# Reshaping a nanobody surface against the assembly factor SdhE

The target was SdhE from Burkholderiales, a small protein that assists the attachment of FAD to succinate dehydrogenase. The binder was a nanobody of 117 residues. Every structure below was modelled, and every change in binding was predicted, not measured.

Target sequence: MTPPAAPSALPPQGGAPSGPAEPDPRRLLGSTDLSRLKWRCRRGLLENDLFIERFFQRHEASLTNRHADGMAVLMDLADNDLLDLLLCRREPEGELHRPEVIEVLGMLRARPPASAPAAP

Starting nanobody: QVQLQESGGGLVQAGGSLRLSCAASGSISSINVMGWYRQAPGKQRELVAVIISGGTNYADSVKGRFTISRDNAKNTVYLQMDSLRPEDTAVYYCNAHNSGPYYEEYWGQGTQVTVSS

A model of the two together, with the target as the first chain:
Amino acid sequence: MTPPAAPSALPPQGGAPSGPAEPDPRRLLGSTDLSRLKWRCRRGLLENDLFIERFFQRHEASLTNRHADGMAVLMDLADNDLLDLLLCRREPEGELHRPEVIEVLGMLRARPPASAPAAP
Amino acid sequence: QVQLQESGGGLVQAGGSLRLSCAASGSISSINVMGWYRQAPGKQRELVAVIISGGTNYADSVKGRFTISRDNAKNTVYLQMDSLRPEDTAVYYCNAHNSGPYYEEYWGQGTQVTVSS
């Protein structure tokens, strides 16, 4: 089995960013990346898991790479530190003061709106 | 404050088509996610389709049959529904929200779609 020659899938772009493909932060997560994110978020204190489950139930179809980056930062926290943020006992400061973190934290904290009008 | 007004629902035979519209008005500059949900009687509301500036997503049950689109000049989102089936019968709701630090979410009043066999 001869290893293939170097792939030509990533030609250099004149004037464009040419490093490893940096995900466009605005692009929707593909199904594989979404599943990986959900798996990464499954661990933790029960109260954290209830917030996280609600977040995915409400938002997973519109999550972008930027949201995934913010969630990854939050999911690296110890369970009690994450819970304090979710319960609004602390605000994101220092290394947590990033737009992508603040955005997903707001989405995690949001209580469901009053039910949509009941089915007739 | 944002108001969403749906239109375009009705009665259609299976295999037919409908196009739903959702016009947004008010303080819409912060809205960056719009979509359609549906709820059949006695069932939970479910996502149908969502649109953001970078793309669209669909429930598996409607992929290839439904198309979401947006006209930014009119602040209107559309749901083109083709190859309709009786199980598509539901009230369809327009939804809009931001992703900013002060999350705000808005719902329309709904429009009935009924697909007869």

Residues are numbered sequentially along each chain, not by an antibody scheme.

In the starting model, the nanobody used two loops and part of its framework. In CDR2, V50 rested against the target's A61, I52 covered the target's L28, and N57 hydrogen-bonded to the backbone of A61. In CDR3, S99 hydrogen-bonded to the target's E103, P101 sat against I102, Y103 lay over H59 and A110, and E105 formed a salt bridge with R58. V33 in CDR1 touched S62, while framework residues Q39, R45 and Y93 met the target's C-terminal tail at A119, A116 and P117. The site was thus mixed: basic arginines, an acidic E103, small nonpolar patches and exposed backbone.

Each mutant below carried one replacement and was compared with the parent, meaning the best design at that point.

## Y103→V

Introducing Y103→V into the binder was predicted to lower its affinity for the target, so the starting design remained the parent. Y103, in CDR3, had laid its aromatic ring against the target's H59 and A110. With valine the model found no reliable placement for the complex. A likely reason is size: valine is smaller, has no ring, and could not fill the same space.

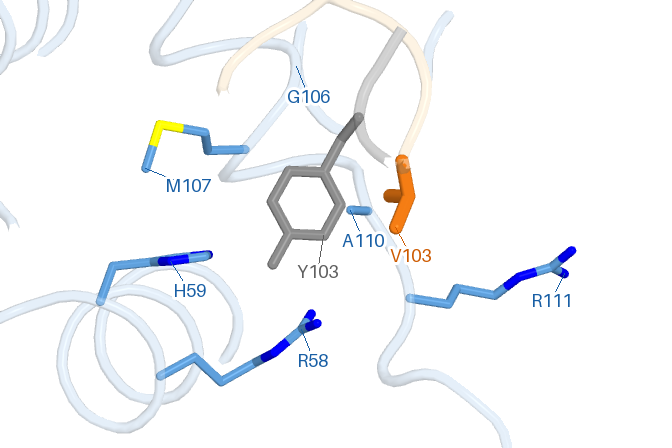
Close-up of Y103→V laid onto the earlier pose, near the target's R58, H59, G106, M107, A110 and R111; the old side chain is gray, the new one orange and the target blue. Dashes in these pictures mark polar contacts in a single prediction; some don't hold up in repeat predictions, and the text doesn't count them.

## S99→L

The S99→L mutant was compared with the starting design, and its predicted binding was judged far worse. The replacement was dropped. S99, in CDR3, had both touched the target's E103 and hydrogen-bonded to it. Leucine's side chain cannot hydrogen-bond, and a greasy group probably suits a charged glutamate poorly. The modelled complex no longer settled into a dependable arrangement.

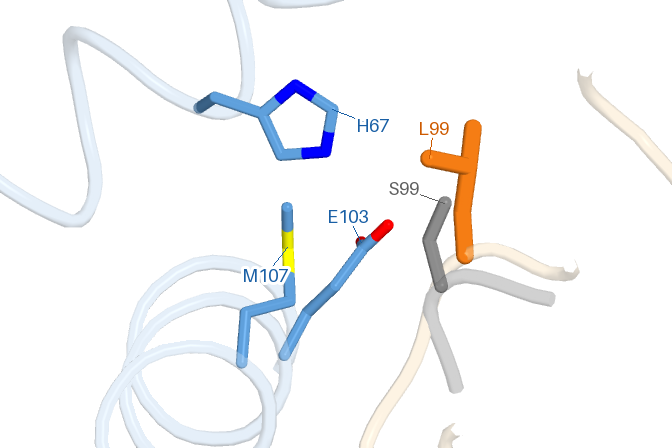
Close-up of S99→L, with the target's H67, E103 and M107.

## V50→I

The V50→I mutant was thought to be less able to bind the target, on prediction, and the parent was unchanged. Position 50, in CDR2, had rested on the target's A61. Isoleucine, slightly larger, reached more: L28, A61 and S62. Yet in CDR3 S99 lost its contact and hydrogen bond with E103, and E105 lost its salt bridge with R58, though Y103 now touched R58. The extra local contact may have cost the polar pairings elsewhere.

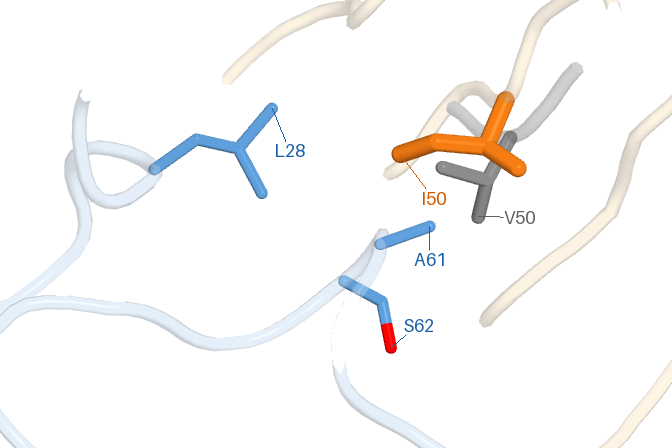
Close-up of V50→I, with the target's L28, A61 and S62.

## N57→L

The expected effect of N57→L on affinity was strongly detrimental, and asparagine was kept. N57, at the end of CDR2, had used its side chain to hydrogen-bond to the backbone of the target's A61. Leucine is of similar size but cannot make that bond, which probably explains much of the loss. No trustworthy pose emerged for the mutant.

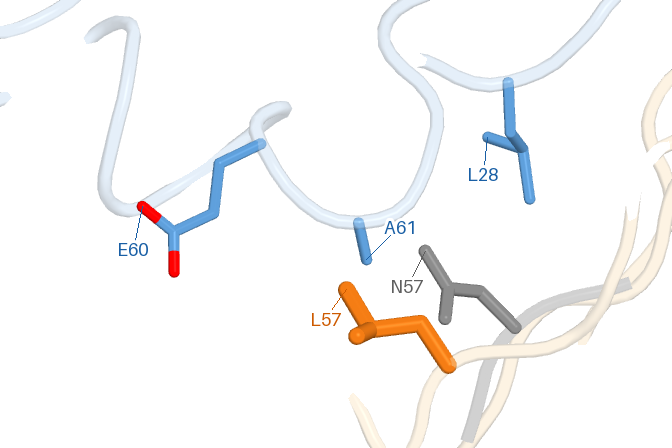
Close-up of N57→L, with the target's L28, E60 and A61.

## S53→D

With S53→D in place, the binder was predicted to bind the target better, and D53 was carried into the next parent. S53, in CDR2, had only grazed the target's R26, and at this stage the aspartate did little more. V33 also lost its contact with S62. The contact list therefore explains little, but a negative charge near a positively charged arginine is a plausible source of the gain.

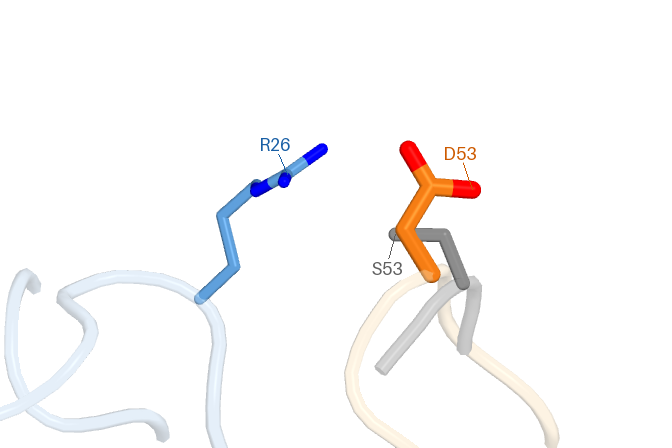
Close-up of S53→D, with the target's R26.

## P101→F

The next change to the binder was P101→F, and the predicted outcome for binding was a steep decline. The D53 design stayed the parent. P101, in CDR3, had sat against the target's I102, and phenylalanine still did. What disappeared was the neighbouring hydrogen bond from S99 to E103. The larger ring may have disturbed the loop around it, so keeping a nonpolar contact with I102 was not enough.

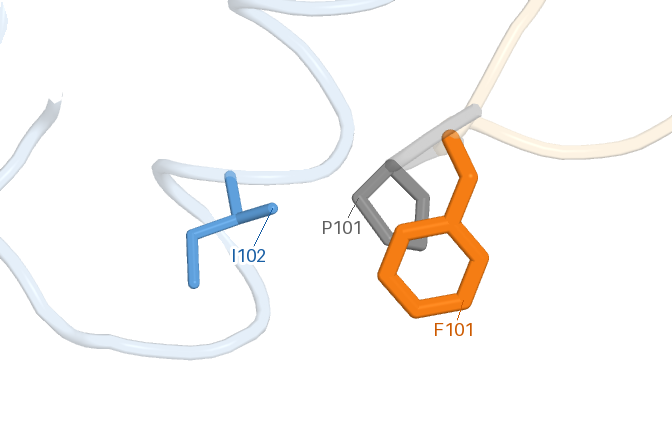
Close-up of P101→F, with the target's I102.

## P101→G

Introducing P101→G was predicted to lower the binder's affinity for the target, and proline was retained. Glycine has no side chain to set against I102, and it made only faint contact with I102 and E103. The whole pose moved. L47 now met A61, Y102 touched I102, and the backbone of G100 hydrogen-bonded to E103, but S99 no longer touched E103. Glycine's flexibility, together with the missing side chain, may have loosened the loop.

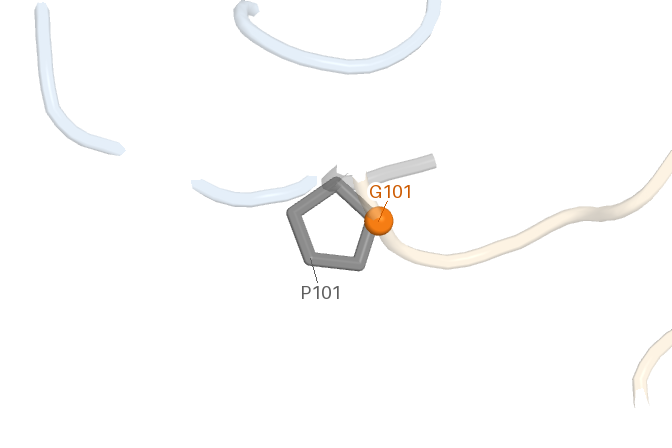
Close-up of P101→G, with the old binder laid onto the new pose; no target residue lies close enough to be drawn.

## S99→L, with D53 present

The S99→L mutant was tried again, now on the D53 parent, and its predicted binding was again judged far worse. Serine stayed. In this parent S99 touched the target's M107 as well as E103, and still hydrogen-bonded to E103. A nonpolar neighbour such as M107 might seem to welcome leucine, but the model again gave no dependable pose. The lost hydrogen bond remains the simplest explanation.

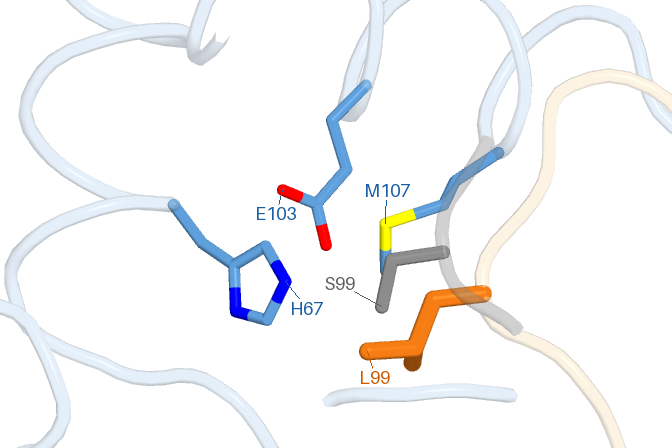
Close-up of S99→L on the D53 parent, with the target's H67, E103 and M107.

## G100→P

The G100→P mutant was thought to be far less able to bind the target, on prediction, and was not carried forward. G100, in CDR3, had made no steady contact with the target. Proline did touch E103, but S99 lost its own contact there, and in CDR2 V50 and N57 lost their contacts with S62 and A61. Proline is rigid, and probably denied the loop a shape that glycine allowed.

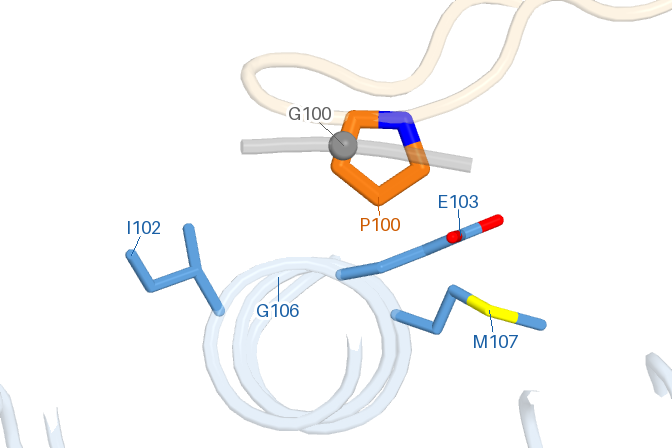
Close-up of G100→P, with the target's I102, E103, G106 and M107.

## G55→Y

The expected effect of G55→Y on affinity was strongly detrimental, leaving the parent as it was. G55, in CDR2, had passed close to the target's L28 with only faint contact. Tyrosine brought a large ring to a position that had carried no side chain, and the model could not place the complex with confidence. Crowding is the likely cause.

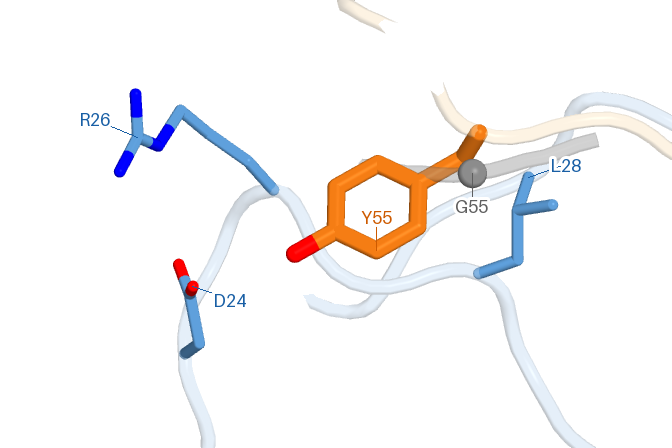
Close-up of G55→Y, with the target's D24, R26 and L28.

## I52→G

With I52→G in place, the binder was predicted to bind the target worse, and isoleucine was kept. I52, in CDR2, had covered the target's L28; glycine held no steady contact. The pose shifted: V33 met S62, the backbone of G54 bonded to that of L28, and N57 moved its hydrogen bond from the backbone of A61 to that of L29. V50 lost S62. These new bonds apparently did not make up for the missing side chain.

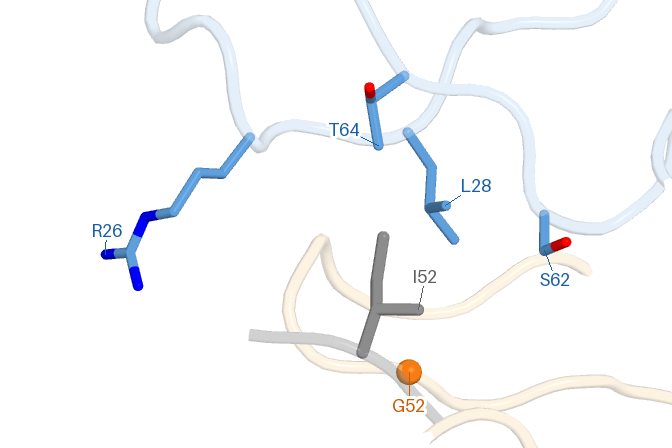
Close-up of I52→G, with the target's R26, L28, S62 and T64.

## G54→W

The next change was G54→W, and the predicted outcome for binding was a sharp decline. The parent kept its glycine. G54, in CDR2, had skimmed the target's R26, R27 and L28. Tryptophan can sometimes stack on arginine, but here no settled pose was found. The bulky ring system was probably too large for such a close approach.

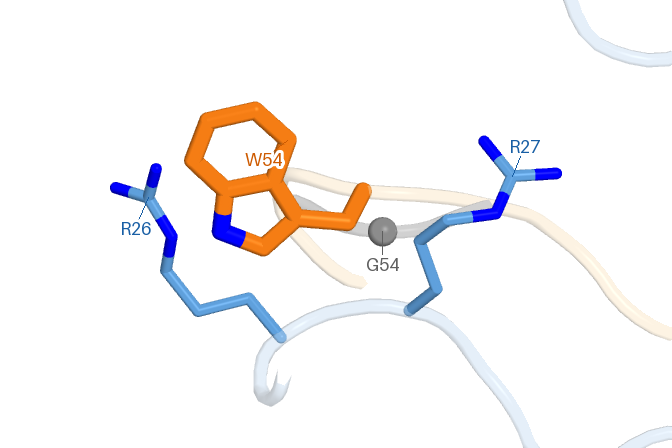
Close-up of G54→W, with the target's R26 and R27.

## G55→P

Introducing G55→P was predicted to lower the binder's affinity for the target severely, and G55 remained. Proline is much smaller than the tyrosine tried here earlier, yet the model again lacked a dependable pose. Both replacements add a side chain beside L28 and remove glycine's freedom of shape, so either factor may matter.

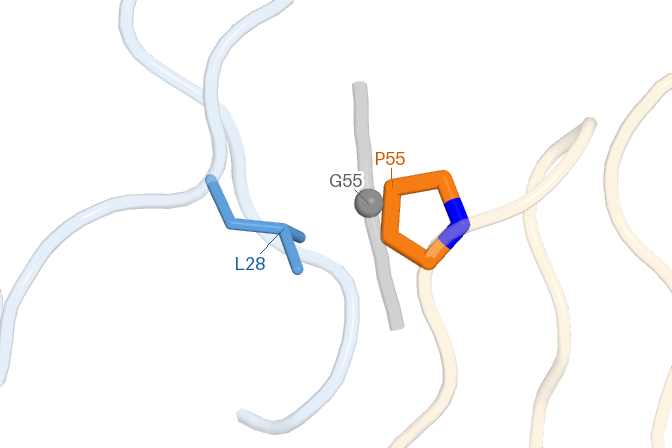
Close-up of G55→P, with the target's L28.

## I52→T

The I52→T mutant was compared with the D53 parent, and its predicted binding was judged better. T52 joined D53 in the new parent. The contacts do not readily explain this: isoleucine had covered L28, whereas threonine only brushed L28 and S62. V33 gained contact with S62 as V50 lost it. Threonine's small polar side chain may suit this partly polar edge, where glycine offered no side chain at all.

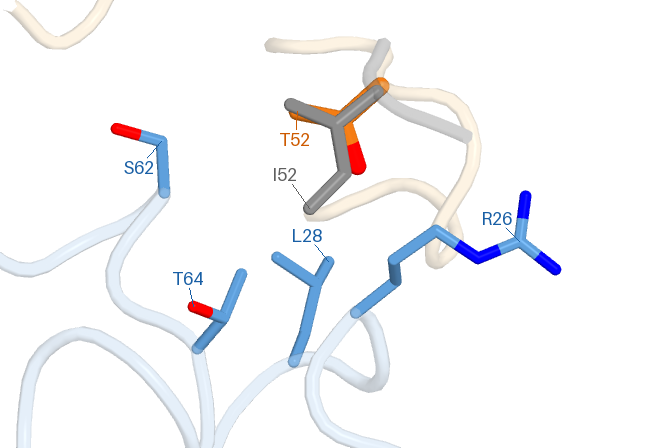
Close-up of I52→T, with the target's R26, L28, S62 and T64.

## P101→V

The P101→V mutant was thought to be far less able to bind the target, on prediction, and proline was kept. Valine is nonpolar too, but it left I102 and only grazed G106 as the pose shifted. The side chain of R45 lost its hydrogen bond to the backbone of P117, Y93 lost contact with P117, and S99 lost its hydrogen bond to E103. A new backbone bond between G54 and L28 did not compensate. Proline's rigidity may be what holds this stretch in place.

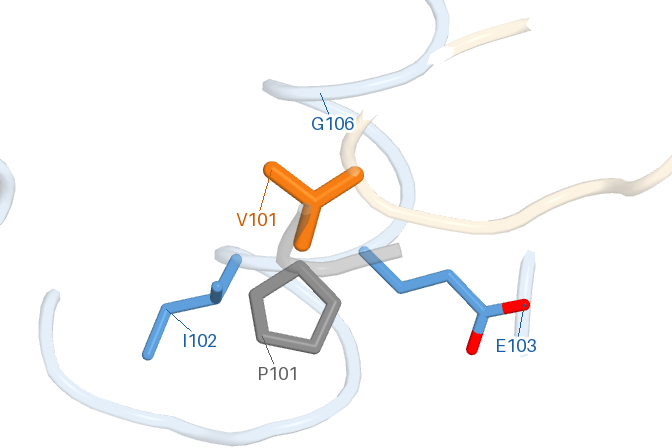
Close-up of P101→V, with the target's I102, E103 and G106.

## S99→Y

The expected effect of S99→Y on affinity was beneficial, and Y99 entered the parent beside D53 and T52. Serine's hydrogen bond to E103 was given up, but tyrosine spread over the target's S62, T64, H67, E103 and M107 and hydrogen-bonded to the backbone of S62. G54 also gained a backbone bond with L28, while Y103 lost contact with M107. A large aromatic side chain with a polar hydroxyl plausibly suits this mixed surface.

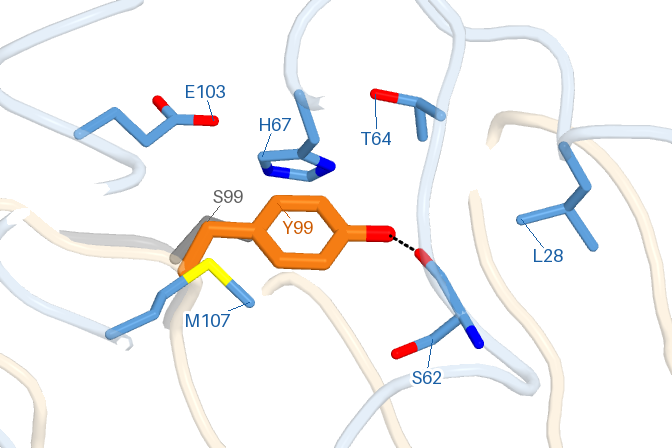
Close-up of S99→Y, with the target's L28, S62, T64, H67, E103 and M107.

## Y99→L

With Y99→L in place, the binder was predicted to bind the target far worse, so tyrosine stayed. Leucine kept contact with H67 and M107 but lost S62, T64 and E103, along with the hydrogen bond to the S62 backbone. The pose shifted, and L47 came to rest on A61. Nonpolar contact alone evidently did not replace tyrosine's combination of reach and polarity in the model.

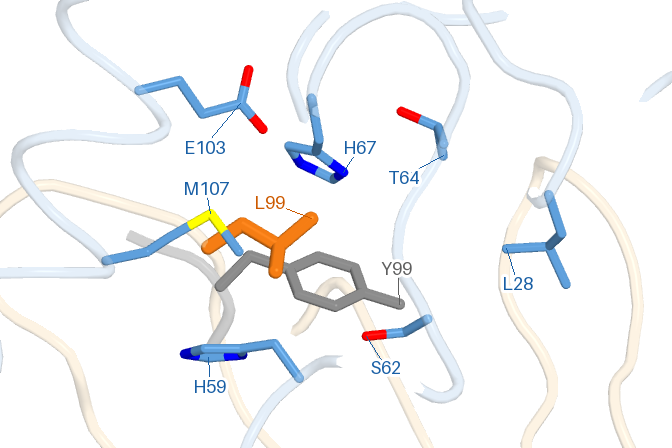
Close-up of Y99→L, with the target's L28, H59, S62, T64, H67, E103 and M107.

## The final design

The best design carried S53→D, I52→T and S99→Y, and was predicted to bind far better than the starting nanobody. Its modelled interface was confident, and D53 now formed a salt bridge with the target's R26.

Final nanobody: QVQLQESGGGLVQAGGSLRLSCAASGSISSINVMGWYRQAPGKQRELVAVITDGGTNYADSVKGRFTISRDNAKNTVYLQMDSLRPEDTAVYYCNAHNYGPYYEEYWGQGTQVTVSS

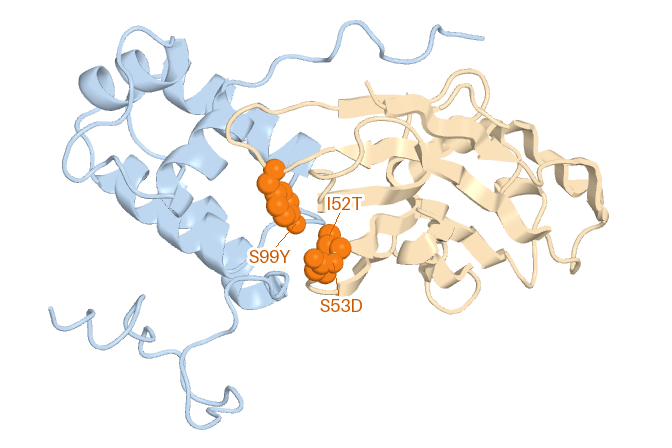
The whole final complex, with the target pale blue, the binder pale orange and the side chains that differ from the start shown as orange spheres.

## What this target wants from a binder

The predictions favor a CDR3 that is both polar and aromatic. At position 99, facing the target's S62, H67, E103 and M107, tyrosine was preferred to serine, and leucine failed on every parent tried. Position 101 favors proline beside I102: phenylalanine, glycine and valine all lost ground. Position 103 favors tyrosine over valine against H59 and A110. G100 is best left alone, since proline there was costly. E105 pairs with R58, but no replacement tested it directly.

In CDR2, the predictions favor an acid at position 53 near R26, and asparagine at 57 to bond with the A61 backbone. At 52, threonine did better than isoleucine, and glycine did worse, for reasons the contacts leave open. Valine at 50 was preferred to isoleucine. G54 and G55 lie close to the target and tolerated none of the larger side chains tried.

What to avoid is bulk at those glycines, and leucine where a side chain must hydrogen-bond. A new contact is also no guarantee of a gain: several mutants made one while losing predicted affinity.